The target was a nonstructural protein from an unclassified member of the Microviridae.

Target sequence: MNLYIVALKDRAADLYGKPFFVRTTAEAIRSLTDEANNTESSINKHPEDYDLYQIGTFNEETGEVNGVTGGGPMLLVRAQDLIRSTP

Starting nanobody, numbered sequentially along the chain: QVQLVESGGGSVQAGGSLRLSCAASGTTDSILKVGWFRQAPGKEREGVAALLMIDGSAYYADSVKGRFTVSLDNAKNTVYLQMNSLKPEDTALYYCAARLLGVEEAKDENGYDYWGQGTQVTVSA

In silico complex, binder last:
Amino acid sequence: MNLYIVALKDRAADLYGKPFFVRTTAEAIRSLTDEANNTESSINKHPEDYDLYQIGTFNEETGEVNGVTGGGPMLLVRAQDLIRSTP
Amino acid sequence: QVQLVESGGGSVQAGGSLRLSCAASGTTDSILKVGWFRQAPGKEREGVAALLMIDGSAYYADSVKGRFTVSLDNAKNTVYLQMNSLKPEDTALYYCAARLLGVEEAKDENGYDYWGQGTQVTVSA
Repeated sequence: MNLYIVALKDRAADLYGKPFFVRTTAEAIRSLTDEANNTESSINKHPEDYDLYQIGTFNEETGEVNGVTGGGPMLLVRAQDLIRSTP
Repeated sequence: QVQLVESGGGSVQAGGSLRLSCAASGTTDSILKVGWFRQAPGKEREGVAALLMIDGSAYYADSVKGRFTVSLDNAKNTVYLQMNSLKPEDTALYYCAARLLGVEEAKDENGYDYWGQGTQVTVSA
């Protein structure tokens, strides 16, 4: 029915990256968790710079794109909170 | 809002075991991770273990690896800390803490938003 539209925000650049679509926000958070703990990734090297936001929804039946209720992107998770280094 | 209540503390002899519980209530579906911390008298609070809810992974301080295990009840409202092969050095006040999804500002220097009141663990030689 609806897909979530999500994007990483680079806080250092104050810019959102290319949006992508997920069926659940948990799917996006899980993918970010894997990438944040990949030692080869820029996200692993600078986790404090990357935040995951929901920026909208897409209705697969009508083709309608909507923003987040309440105006503006909604923070889902910070990459720095997904690093499995120390408790 | 989330409330955390620890239980299961007590006194044991070295080599013994205890299981601590961290019961969560409120908006618990927003919890990203649960951490266990401890503080001995005159020492700084230190992280002991953490459980990341999104993938169920647990990770530990070096001082407790192989002895302590974190697990989650199926109901998702209670996180356990199983403490085996206890040493006198494990004597401390143990706290659980929660970090929430969607909260930008960490509430303290440990990076967590809510804390329990603590449960005492005493390990005698």

All structures and changes in binding described here were computed, and none was measured.

The first design, I54F/Y59F in the nanobody's CDR2, reduced predicted binding. I54 had rested against target A26, I29, R30 and T33, and phenylalanine kept all but A26. Y59 had lain along target R84, T86 and P87, but without its hydroxyl reached only R84. Binder L101 also lost target V77. Either mutation could have been responsible, and the starting sequence remained the working design.

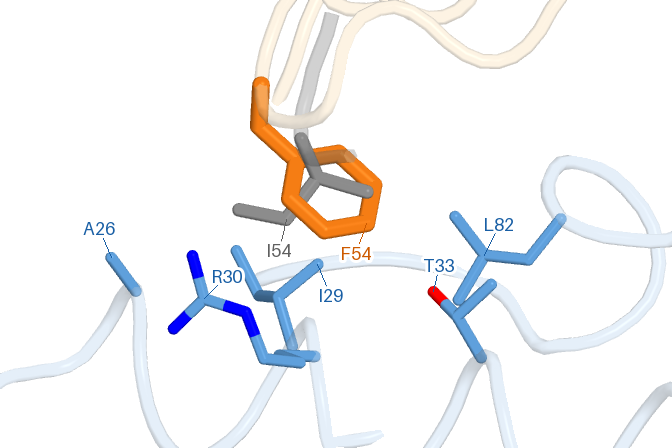
I54F beside target A26, I29, R30 and T33, with the old side chain gray, the new one orange and target residues blue. Here and below, any dashes link polar atoms that lie close in one sampled model; the text goes by what most predictions agree on, which may be fewer bonds.

With R99K/G102K in CDR3, predicted affinity decreased sharply, and the complex could not be modelled reliably. R99 had formed a salt bridge with target D81, while G102 had made a backbone hydrogen bond with target L76. Lysine preserved the charge at 99, but may have lacked arginine's geometry there or been too bulky at 102.

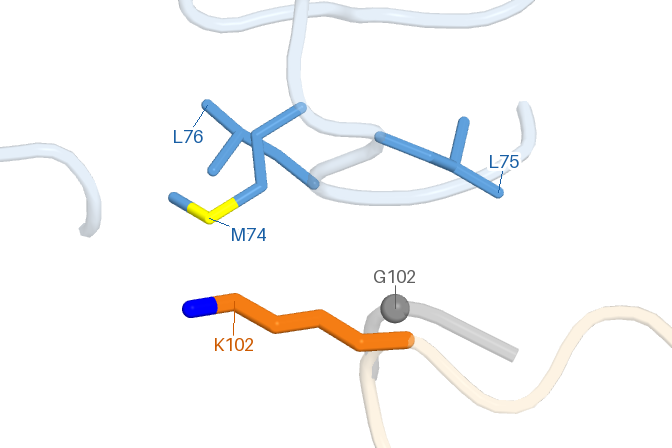
G102K beside target M74, L75 and L76.

G102P alone was predicted to be deleterious. Proline has no backbone NH to donate and restricts the loop's shape, which may explain why the bond to target L76 gave way to a glancing contact with L75. Binder L32 also lost target V77 and D81, and binder E104 lost its salt bridge with target R11.

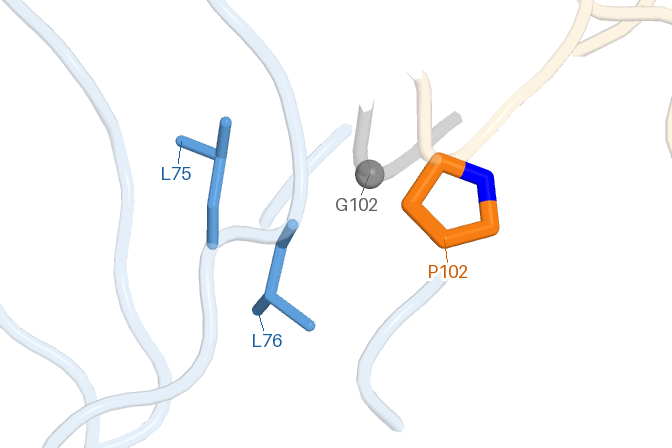
G102P beside target L75 and L76.

Y59N was predicted to be highly damaging. Asparagine touched target R84 and S85 but no longer reached T86 or P87. Binder I54 gained a backbone hydrogen bond to target R30, which apparently could not make up for removing a broad ring from the target's tail.

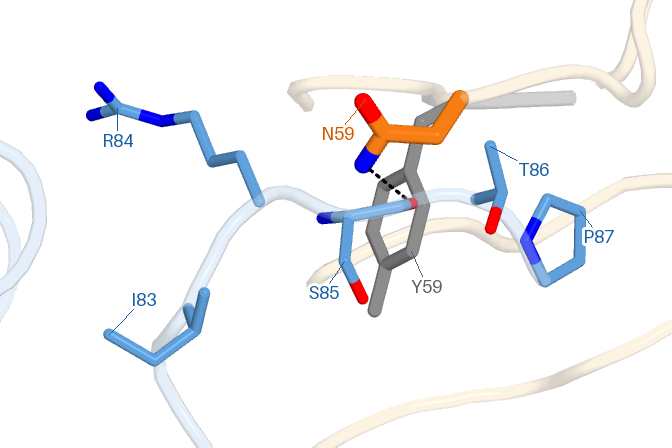
Y59N beside target R84, S85, T86 and P87.

Predicted binding fell steeply with L32Y/G102I, and no dependable complex emerged. L32, in CDR1, had nestled against target V77, D81 and L82. Both mutations added bulk, so crowding there or beside target L76 was plausible.

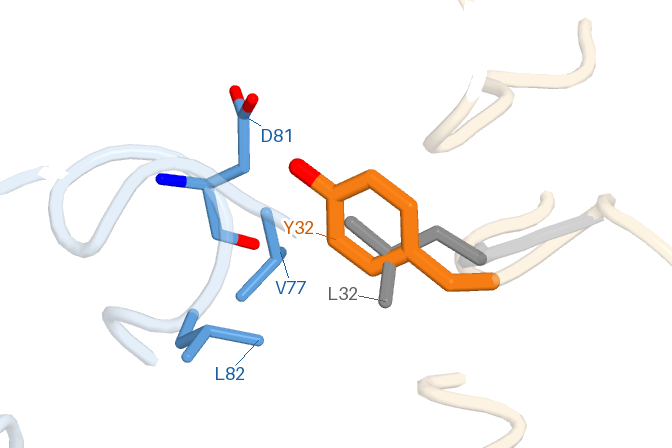
L32Y overlaid on the earlier design's pose, beside target V77, D81 and L82.

I54L/G102S was also expected to hurt badly, leaving the binding mode uncertain. Leucine shifted the branch point of the side chain facing target I29, while serine replaced the flexible glycine bonded to target L76. These modest changes could not be judged separately.

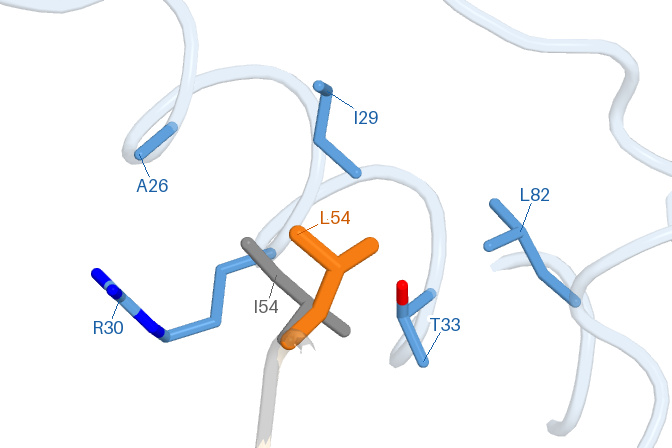
I54L overlaid on the earlier design's pose, beside target A26, I29, R30 and T33.

For R99E/L101E, predicted affinity decreased greatly, with no credible placement of the nanobody. One glutamate reversed the charge facing target D81, and the other put a charge where leucine had covered the nonpolar target V77. Repulsion and the cost of burying a charge were both reasonable suspects.

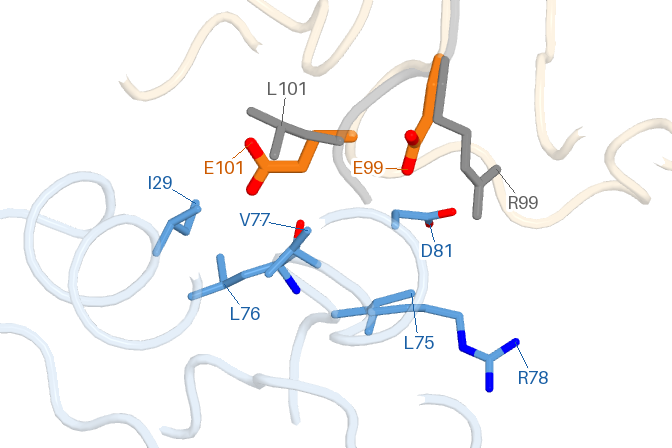
R99E/L101E overlaid on the earlier design's pose, near target V77, R78 and D81.

I54V/L101D was predicted to be strongly deleterious and gave no trustworthy structure. Valine shortened the side chain against the target's I29 helix, and aspartate again placed an acid by target V77. The latter seemed chemically ill suited, though it was not tested alone.

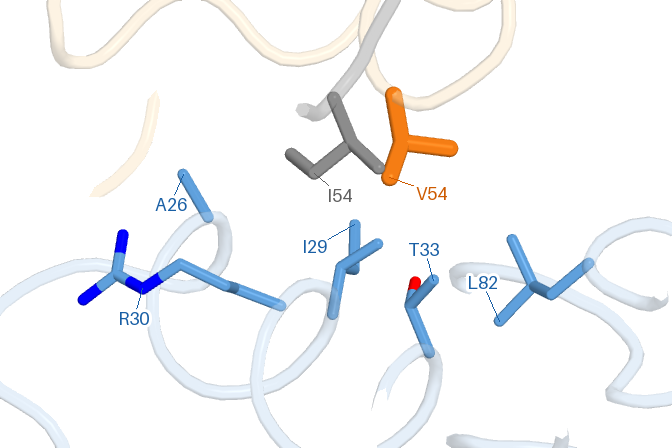
I54V beside target A26, I29, R30 and T33.

Predicted binding was much reduced by Y59Q/E104Q, and the arrangement of the chains was unresolved. The design gave up the ring on the target's tail and the charge that paired with target R11. Neutralizing E104 should also have eased repulsion from nearby target D51, but no net benefit appeared.

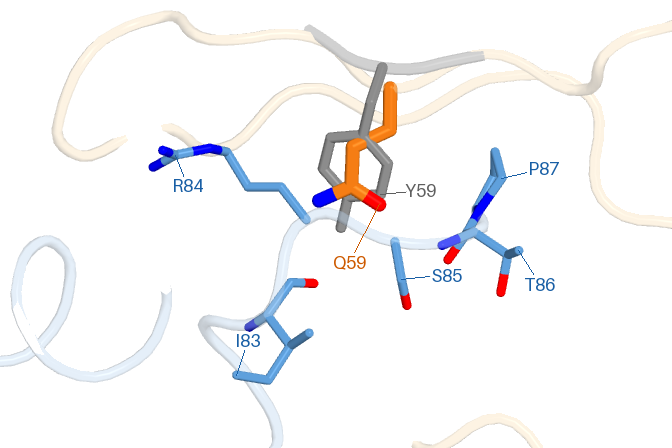
Y59Q overlaid on the earlier design's pose, beside target R84, T86 and P87.

The CDR2 mutation D55N caused a large decrease in predicted affinity, with no reliable complex. Aspartate had formed a salt bridge with target R84. Because asparagine is nearly the same size but neutral, the result suggested that the charge itself mattered.

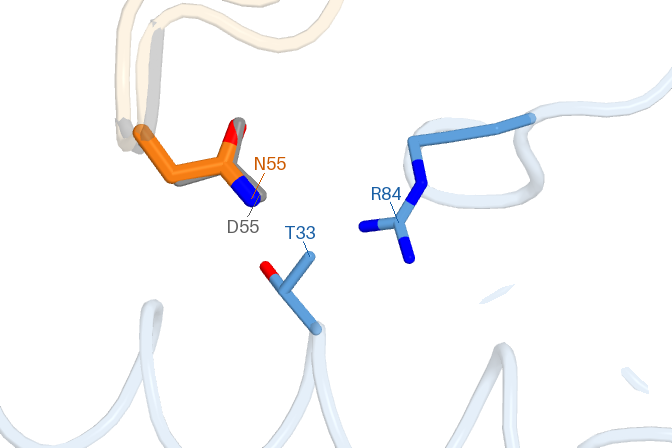
D55N overlaid on the earlier design's pose, beside target T33 and R84.

Y59R was expected to hurt severely, and its position on the target could not be established. Arginine brought a positive charge near target R84, where tyrosine had packed. Since neutral asparagine had also fared poorly, loss of the ring was the simpler shared explanation.

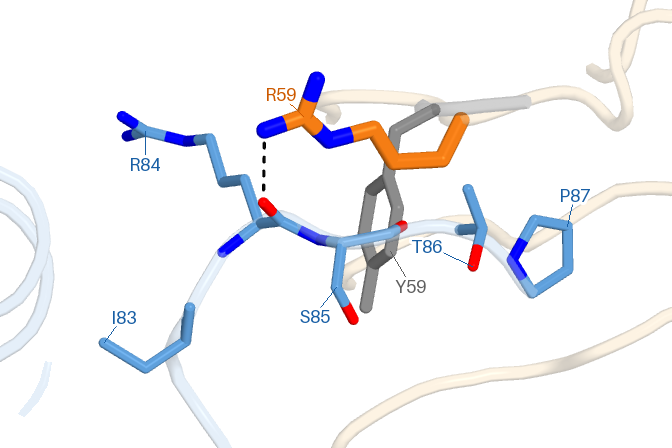
Y59R beside target R84, T86 and P87.

L32P decreased predicted affinity. Proline kept target D81 but lost V77 and L82, the nonpolar partners of leucine. Binder L101 gained target L75 and a backbone hydrogen bond to R78, but binder R99 came close to that same positive arginine. Binder I54 and Y59 also shed contacts, suggesting a shift across the whole interface.

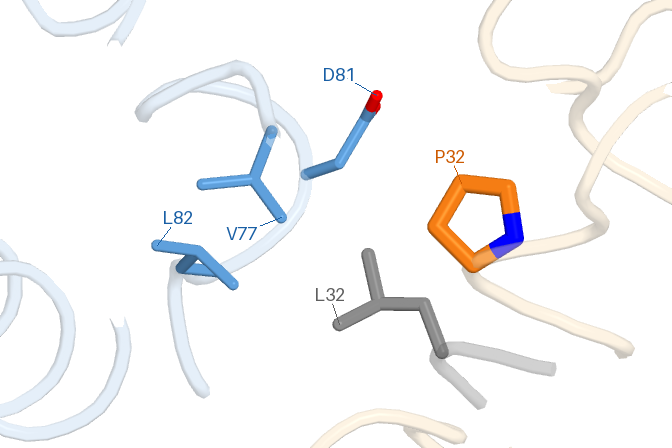
L32P beside target V77, D81 and L82.

Predicted binding was essentially unchanged by L52F/V103H. In CDR2, phenylalanine lay against target L82 and R84 as leucine had. In CDR3, histidine only brushed target L75 and R78, where valine had grazed L75. Binder K33 and Y112 gained contacts with target P87, and binder Y59 with S85, perhaps offsetting the loss of the salt bridge from binder E104 to target R11. Neither mutation was kept.

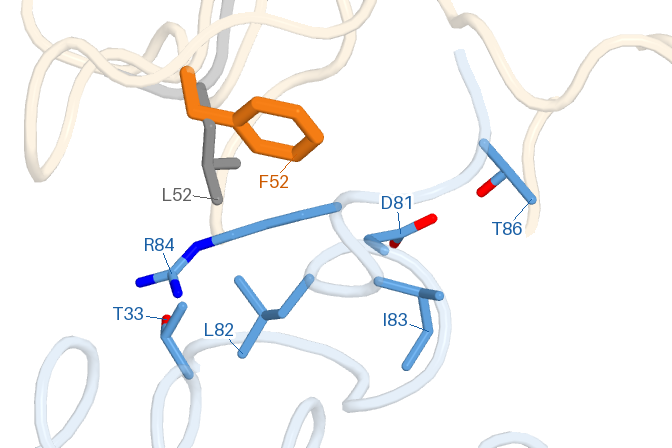
L52F beside target L82 and R84.

I54L/L101T was predicted to be damaging. Leucine retained target A26 and I29 but lost R30 and T33. Threonine still touched target V77, though with a smaller, more polar surface. Poorer packing at either site could have accounted for the decline.

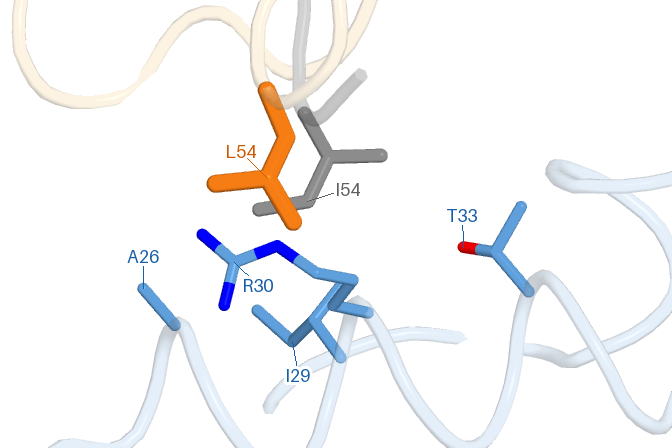
I54L beside target A26, I29, R30 and T33.

On its own, I54M greatly reduced predicted binding and yielded no convincing complex. Methionine is hydrophobic like isoleucine but longer, so the target helix bearing I29 and T33 may have offered little room for extra reach.

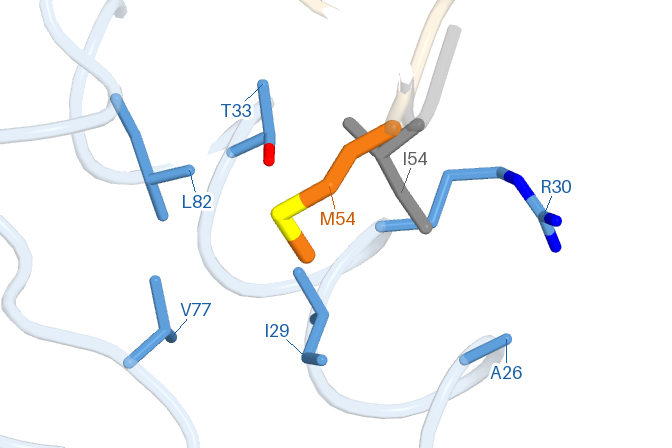
I54M overlaid on the earlier design's pose, beside target A26, I29, R30 and T33.

A large decrease in predicted affinity followed L32M/L52E, and the docking was again uncertain. Both leucines had touched target L82. Glutamate at 52 might have paired with target R84, but it also put a charge against that nonpolar patch. The contribution of methionine remained unknown.

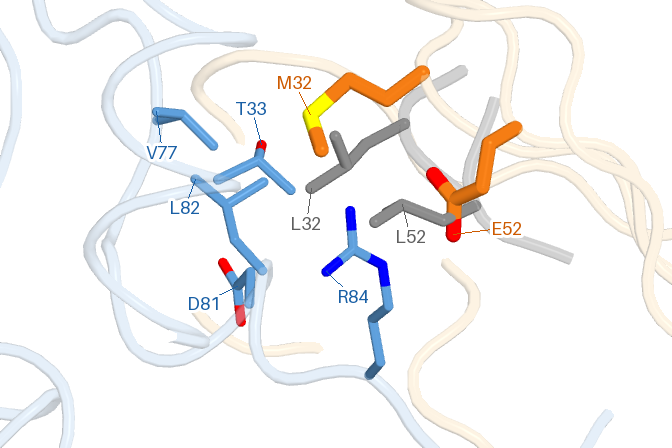
L32M/L52E beside target V77, D81, L82 and R84.

I54G was predicted to be beneficial. Glycine gave up all of isoleucine's packing on target A26, I29, R30 and T33 and made no lasting contact itself. Binder Y59 gained target S85, while binder L101 lost target V77. The contacts did not explain the gain, though removing the side chain may have relieved crowding or freed the CDR2 backbone. This became the working design.

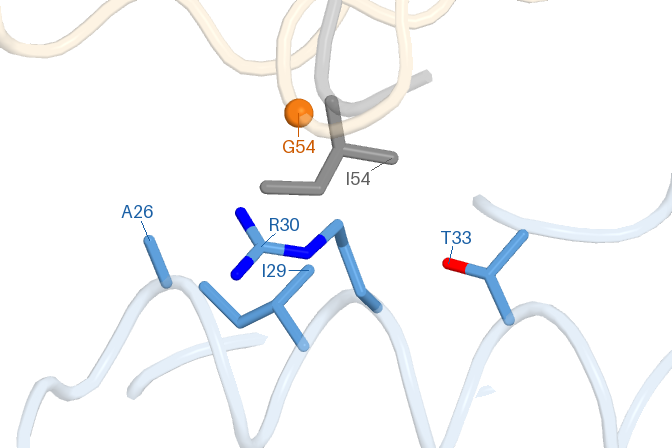
I54G beside target A26, I29, R30 and T33.

On that background, L32I/G54S improved predicted binding. Isoleucine held only target L82, giving up V77 and D81. Serine touched target I29 and formed a hydrogen bond with T33, plausibly because it was small enough to fit and offered a hydroxyl. Binder Y59 lost target T86 but gained a hydrogen bond to the backbone of target I83. Neither mutation could be credited alone, and both entered the working design.

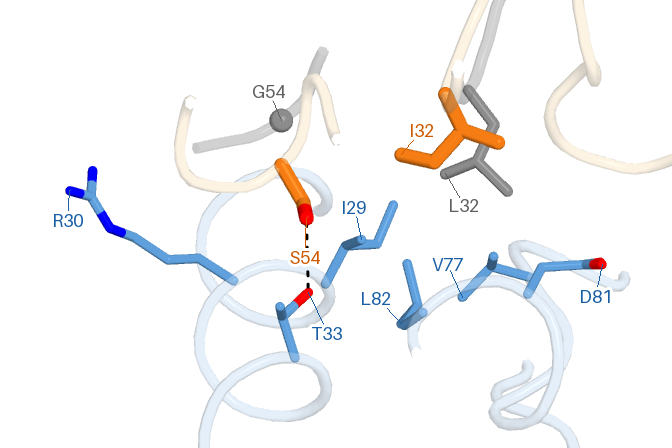
L32I/G54S beside target I29, T33, V77, D81 and L82.

L52I was predicted to be neutral. Isoleucine kept target L82 but lost R84. Meanwhile, binder I32, Y59 and L101 picked up target V77, T86 and L76, respectively. These exchanges appeared to balance, and the working design retained leucine.

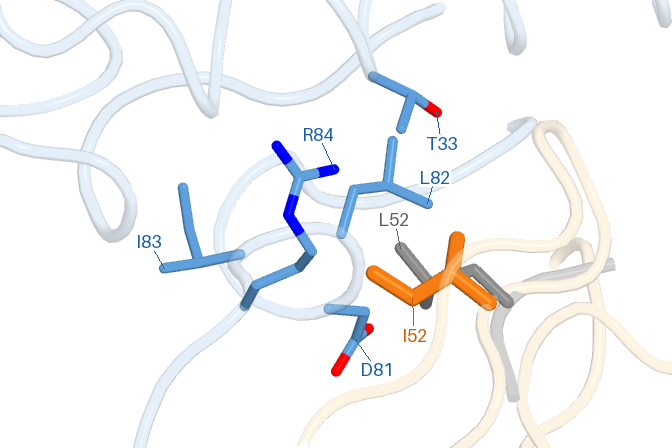
L52I beside target L82 and R84.

The best design overall carried L32I/I54S relative to the start. Its predicted binding was greatly improved, and its interface was modelled with confidence.

Final sequence: QVQLVESGGGSVQAGGSLRLSCAASGTTDSIIKVGWFRQAPGKEREGVAALLMSDGSAYYADSVKGRFTVSLDNAKNTVYLQMNSLKPEDTALYYCAARLLGVEEAKDENGYDYWGQGTQVTVSA

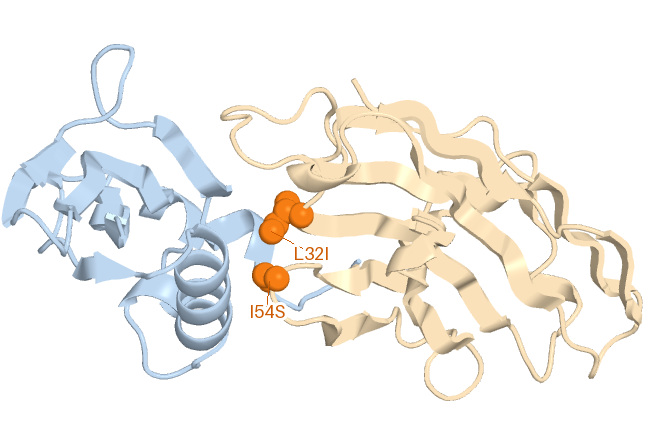
The final complex, with the target pale blue, the binder pale orange and the side chains that differ from the start as orange spheres.

The predictions favored a binder with nonpolar side chains at 32 and 52 against target L82, and a small residue at 54 facing target I29 and T33. Glycine helped there by itself, and serine did better still in combination with I32. They also favored keeping D55 for its salt bridge with target R84, despite the nearby target D34, and Y59 for packing along the tail and bonding to the backbone of I83.

In CDR3, the preferred arrangement kept R99 paired with target D81 and G102 bonded backbone to backbone with target L76, although R99 was never mutated alone. Binder K33 added a hydrogen bond to the backbone of target D81. The salt bridge from binder E104 to target R11 seemed dispensable, since the final model lacked it.

The predictions argued against bulky residues at 54, neutralizing D55, removing the ring at 59, and proline at 32 or 102. Paired mutations also cast doubt on other replacements of G102 and on acids at 52, 99 or 101. More contact was not always favored, as removing a well-packed side chain at 54 increased predicted affinity.